The target is a leucyl aminopeptidase from Caulobacteraceae, possibly one domain of it: MNDYIELLGADGVPLRFRLNTRLEELPAMAGNFVCVRDKGGELEVICAGAANSLQSAAKAWKGARDKGAEALYVRLNVAGATRAQELDSLVERYKPAQVISEGPSA

The starting design is a helical minibinder of 65 residues: SSAEEEWFVEELVYNFKRQGKEPTRETILEYLREQGDKPIFRRAFRRFLSKRGLAKEFDEVAAEL

A model of the two together, with the target as the first chain:
Amino acid sequence: MNDYIELLGADGVPLRFRLNTRLEELPAMAGNFVCVRDKGGELEVICAGAANSLQSAAKAWKGARDKGAEALYVRLNVAGATRAQELDSLVERYKPAQVISEGPSA
Amino acid sequence: SSAEEEWFVEELVYNFKRQGKEPTRETILEYLREQGDKPIFRRAFRRFLSKRGLAKEFDEVAAEL
Repeated sequence: MNDYIELLGADGVPLRFRLNTRLEELPAMAGNFVCVRDKGGELEVICAGAANSLQSAAKAWKGARDKGAEALYVRLNVAGATRAQELDSLVERYKPAQVISEGPSA
Repeated sequence: SSAEEEWFVEELVYNFKRQGKEPTRETILEYLREQGDKPIFRRAFRRFLSKRGLAKEFDEVAAEL
């Protein structure tokens, strides 16, 4: 898997995600994440999520592995409204089987 | 600075460049309200702003919170 991937969001603007290979290295920072697999040379998005802490992606990743996900990618995203908007556009475009939607932290 | 802090600085640079915008006082306020309680983010964000000549603006907004 590439160290970085770009997925298309709303209005066709690319969203860059960074490969996470070790769950203990997930940051305690807000962001978006995707769990993907290689489907005949194209990326299939199995799970897409918005997290108040990207450490919480570990649970979603384990569930996505059961559905065939091969890699976890993360992106830093500080503003909760932006995280929600990007998640919605990814869900509309890629139709992941699993969606994790955490609201803004208190 | 840690490797995590460097990654956060790099992500901030990428995201603002992609959007074609510069951070404003409103941006600083929003980001500090959302994630300002996280020391690594706070350091990374201040470094990012400092490189753009906005360290004083960061300090002023942070003092108001």

The site combines strands carrying the target's R16, R75 and L76 with loops that present P27, M29 and V78. The binder's first helix lies against the strands and reaches P27 and M29, while its second and third helices meet the loops. Structures and binding outcomes throughout are computed predictions, with no experiment behind them.

## Design 1: F41P

The predicted verdict on F41P is greatly reduced binding. The binder's F41, in helix 3, rests against the target's M29 and V78. With proline, no reliable bound arrangement emerges, perhaps because the aromatic ring is gone and the helix is strained.

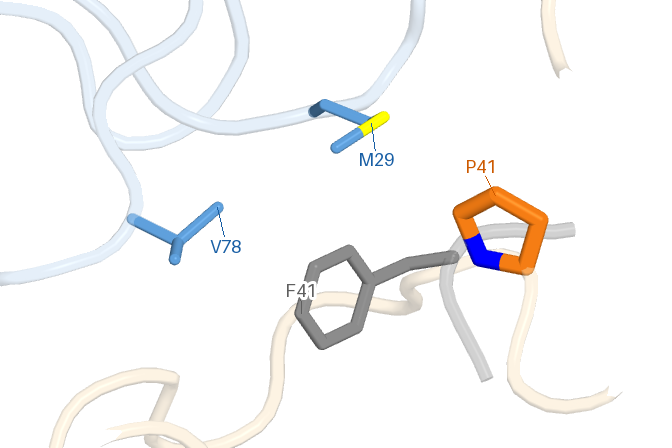
F41P near the target's M29 and V78, with the old side chain gray, the new one orange and target residues blue. In every panel, a dashed line is a polar contact in that particular model; the text follows the consensus of the predictions, so the two can differ.

## Design 2: Y31L

Modelled binding by the Y31L variant trails that of the running best. Leucine, in helix 2, keeps tyrosine's contact with the target's V78 and adds A79. However, the binder's Y14, E34 and Q35 lose packing, which may outweigh new contacts elsewhere.

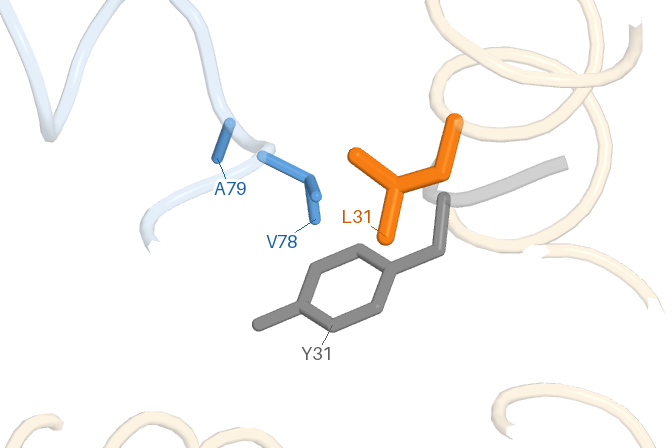
Y31L beside the target's V78 and A79.

## Design 3: K21S

If K21S is introduced, predicted binding improves, and the swap is carried forward. Neither lysine nor serine at this binder loop position touches the target consistently, so the contacts do not explain the gain.

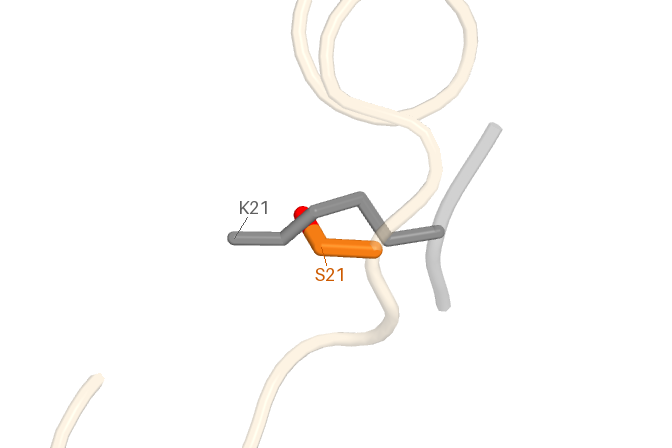
K21S, with no target residue near enough to draw.

## Design 4: F41G

For F41G, the computed call on binding is strongly unfavorable. Glycine leaves no side chain to cover the target's M29 and V78, and again no dependable complex is modelled. Glycine and proline both destabilize helices, so lost packing and a disturbed fold cannot be separated.

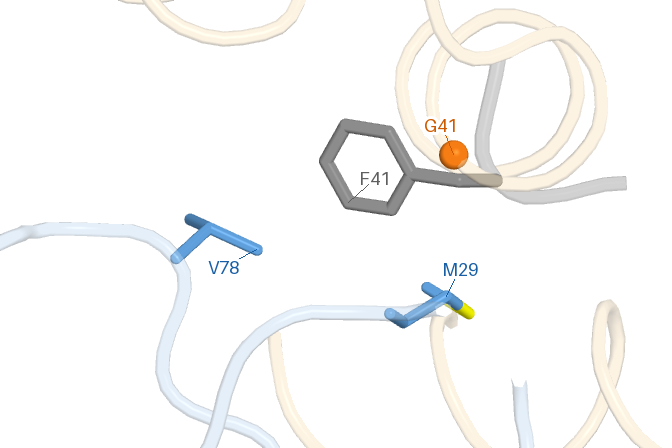
F41G near the target's M29 and V78.

## Design 5: E11T

The E11T form is predicted to grip the target far less tightly. In helix 1, glutamate forms a salt bridge with the target's R16 and a hydrogen bond to the L76 backbone. Threonine keeps only the packing against L76, apparently lacking the charge and reach for the rest.

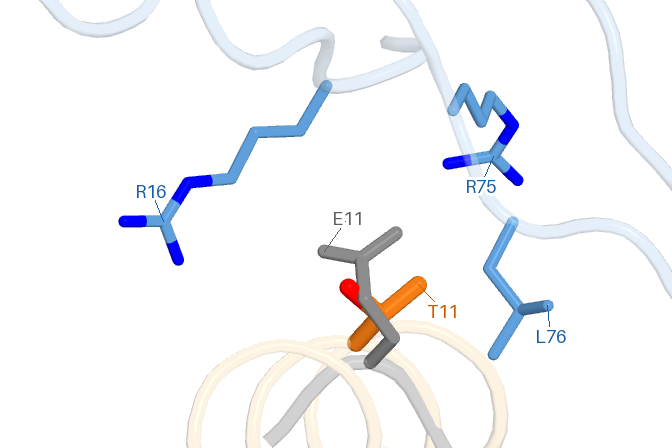
E11T with the target's R16, R75 and L76.

## Design 6: Y31L

Y31L now modifies the binder carrying K21S, and predicted affinity falls. Leucine again touches the target's V78 and A79, this time with no contacts lost elsewhere. The earlier losses therefore seem an incomplete explanation; tyrosine's broad ring may simply cover V78 better.

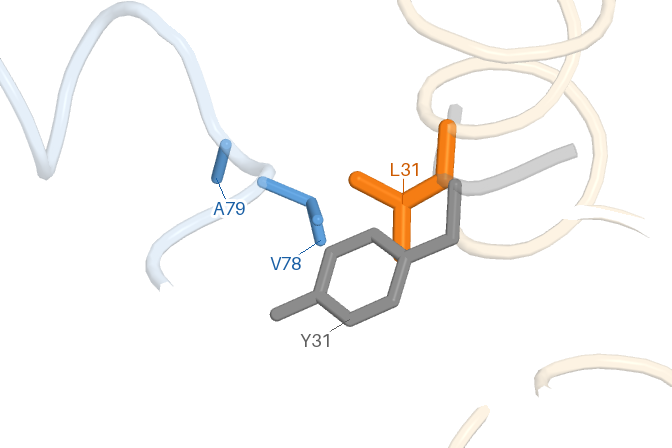
Y31L against the target's V78 and A79.

## Design 7: R18F

The modelled verdict on R18F is reduced binding. The binder's arginine, in helix 1, touches the target's V13, hydrogen-bonds to the P14 backbone and pairs with E86, despite the like charge of R75 nearby. Phenylalanine merely leans on P14, and the missing polar bonds probably cost more than removing the repulsion saves.

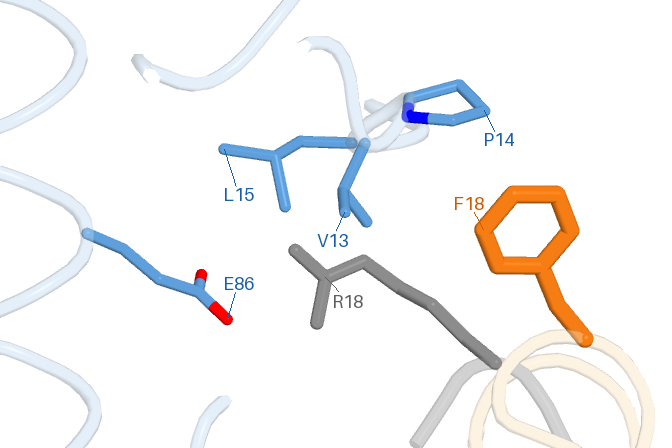
R18F among the target's V13, P14, L15 and E86.

## Design 8: E10V

Predicted binding by the E10V variant falls far behind that of the running best. This helix 1 glutamate only grazes the target's Y4 and R16, and valine grazes R16 alone. Such light contacts hardly explain the drop, though lost attraction to R16 or valine's poor fit in helices could contribute.

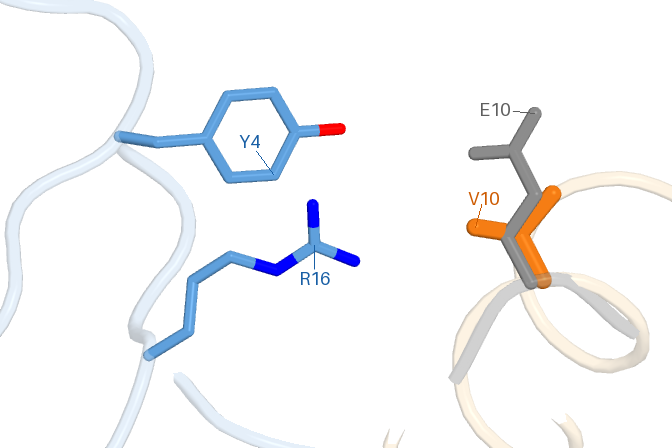
E10V near the target's Y4 and R16.

## Design 9: Q35I

With Q35I, binding is expected to be severely impaired. Glutamine, in helix 2, fits against the target's M29, A30 and V78, whereas isoleucine just brushes M29. The binder's F41 also loses V78, suggesting that the branched side chain unsettles this patch.

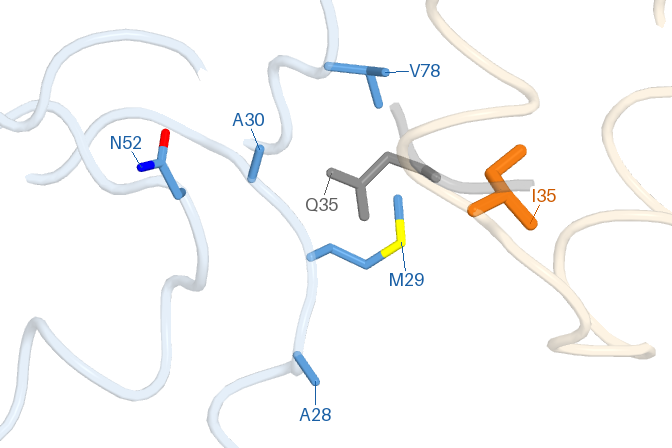
Q35I with the target's M29, A30 and V78.

## Design 10: F8I

The computed call on F8I is favorable for binding, and it joins K21S in the running best. Isoleucine, in helix 1, keeps the target's M29 but gives up L76. The binder's W7 gains M29 and R75, and its E4 bonds to the A28 backbone, so the smaller side chain may let its neighbors settle closer.

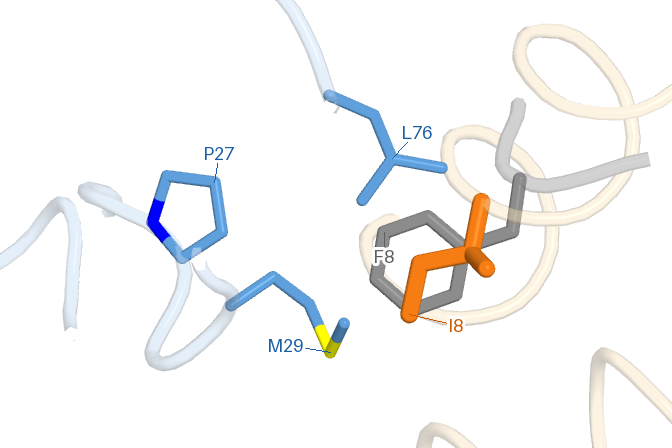
F8I beside the target's P27, M29 and L76.

## Design 11: I8S

The I8S form holds the target much less tightly in the prediction. Serine only skims the target's M29 and L76, and the binder's Q35 loses M29 too. Taken with F8I, this suggests that position 8 needs moderate hydrophobic bulk.

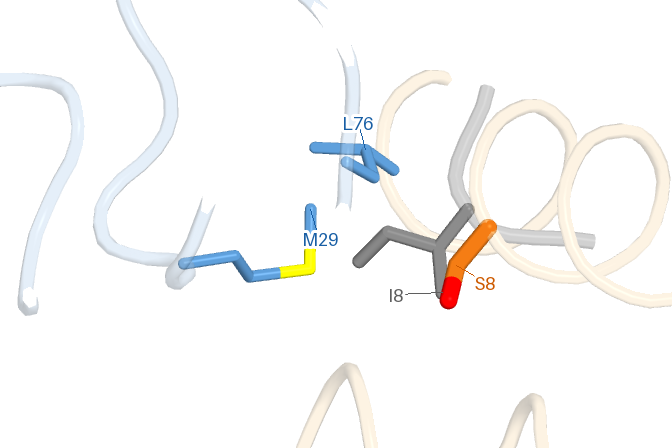
I8S near the target's M29 and L76.

## Design 12: Q35Y

With Q35Y, modelled affinity falls sharply. Tyrosine keeps glutamine's contacts with the target's M29 and V78 and adds A30, but the binder's E4 loses P27 and A28, and its W7 loses M29. Slender, flexible glutamine seems to fit here without displacing neighbors as isoleucine and tyrosine do.

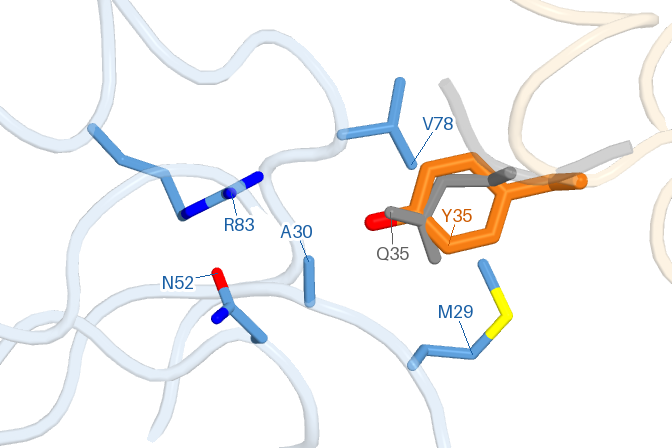
Q35Y with the target's M29, A30 and V78.

## Design 13: E4I

The predicted verdict on E4I is much weaker binding. Isoleucine, early in helix 1, still touches the target's P27 but cannot make glutamate's hydrogen bond to the A28 backbone. The binder's W7 and E11 also lose contacts, hinting that the helix sits differently.

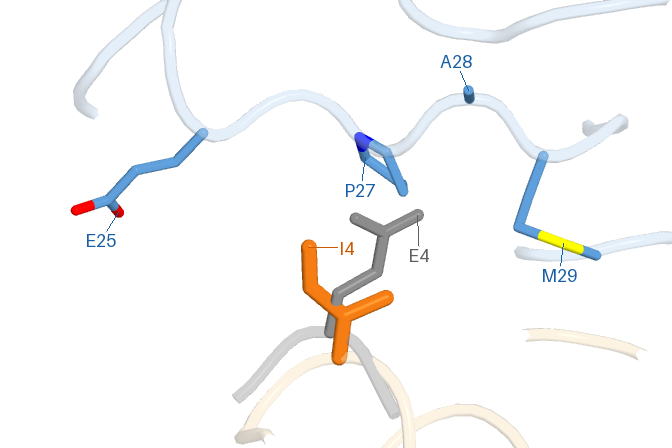
E4I beside the target's P27, A28 and M29.

## Design 14: Q19Y

Computed binding by the Q19Y variant surpasses that of the running best, and the swap is kept. Glutamine, in helix 1, makes no lasting contact, while tyrosine lies against the target's T82 and hydrogen-bonds to E86. The binder's Y14 and R18 gain bonds to the target backbone, and together these additions plausibly outweigh the bonds lost at A28.

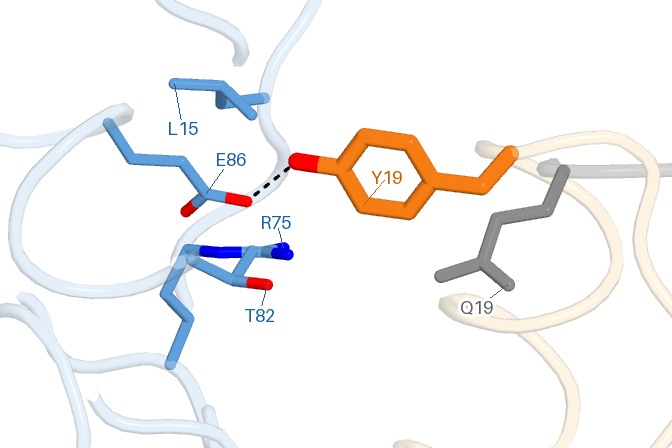
Q19Y with the target's R75, T82 and E86.

## Design 15: F41Y

If F41Y is introduced, predicted binding suffers badly. Tyrosine keeps the target's M29 and hydrogen-bonds to the A28 backbone, but leaves V78, while the binder's E4 and W7 lose packing. Since tyrosine also lets go of V78 without being a helix breaker, a nonpolar ring spanning M29 and V78 seems important in itself.

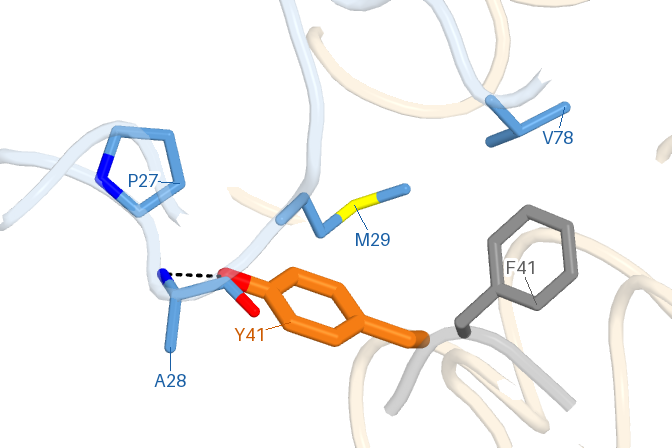
F41Y among the target's A28, M29 and V78.

## Design 16: Y14K

For Y14K, the modelled call on binding is very unfavorable. Tyrosine, in helix 1, lies against the target's R16 and bonds to its backbone. Lysine yields no trustworthy complex, possibly because it replaces a ring suited to arginine with a repelling charge.

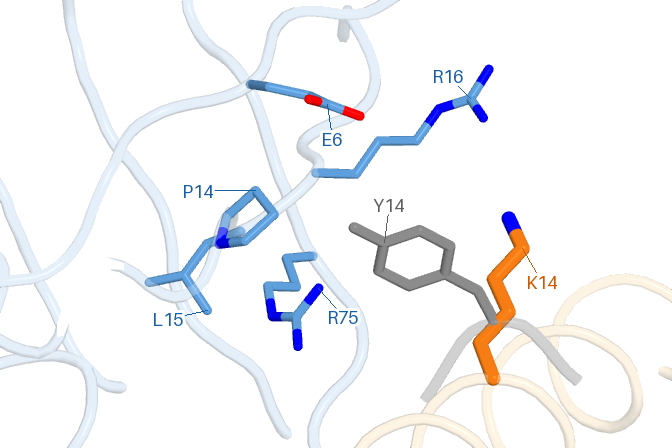
Y14K near the target's E6, R16 and R75.

## Design 17: R18K

The R18K form is expected to grip the target less tightly. Arginine touches the target's V13 and P14 and bonds to the backbone of both. Lysine keeps the P14 bond and touches L15 but loses V13. As with R18F, arginine's broad hydrogen-bonding group appears hard to replace, even when the charge is retained.

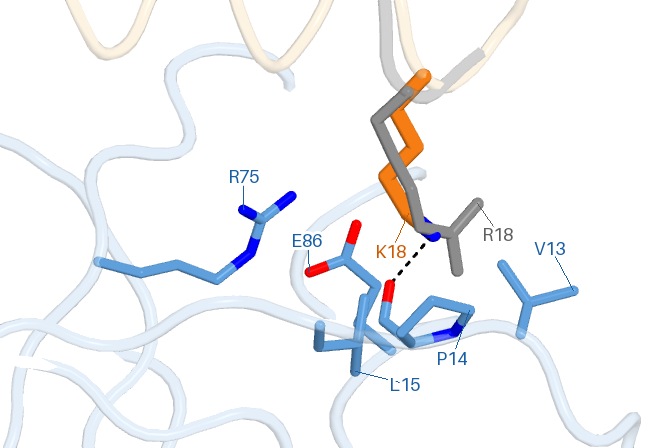
R18K with the target's V13, P14 and L15.

## What the target wants

The best design overall comes from design 14, combines F8I, Q19Y and K21S, and is predicted to bind far better than the start: SSAEEEWIVEELVYNFKRYGSEPTRETILEYLREQGDKPIFRRAFRRFLSKRGLAKEFDEVAAEL

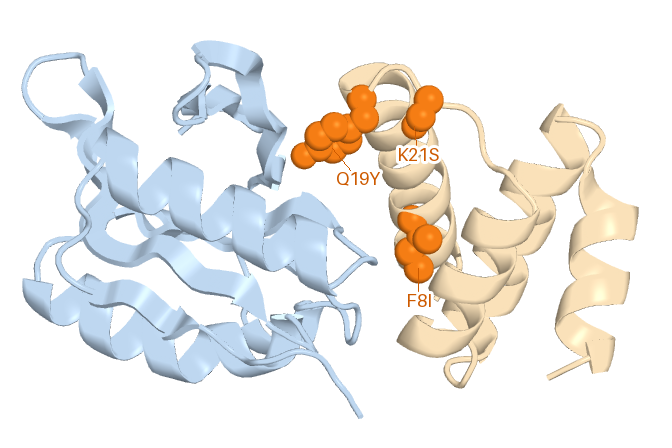
The final complex, with the target pale blue, the binder pale orange and side chains changed from the start as orange spheres.

Along the target's strands, the predictions favor polar partners on the binder: acidic E11 and aromatic Y14 against R16, and R18 bonding to the V13 and P14 backbone. Next to these, tyrosine at binder position 19 extends the interface to the target's T82 and E86. The binder's W7, L12 and N15 also engage the region around L76, although no swap tests them.

Around the target's M29 and V78, the predictions favor closely fitted side chains: medium-sized, hydrophobic I8, aromatic Y31, flexible Q35 and nonpolar, aromatic F41. They also favor keeping the binder's E4 and E10 and using serine at position 21, for less certain reasons.

Swaps to avoid, by these predictions, include helix breakers or an added hydroxyl at binder position 41, a small polar residue at 8, lysine at 14, branched or bulky residues at 35, and uncharged, branched replacements for the glutamates at 4, 10 and 11. Even a swap that adds a contact can lower predicted binding, often while its neighbors lose theirs.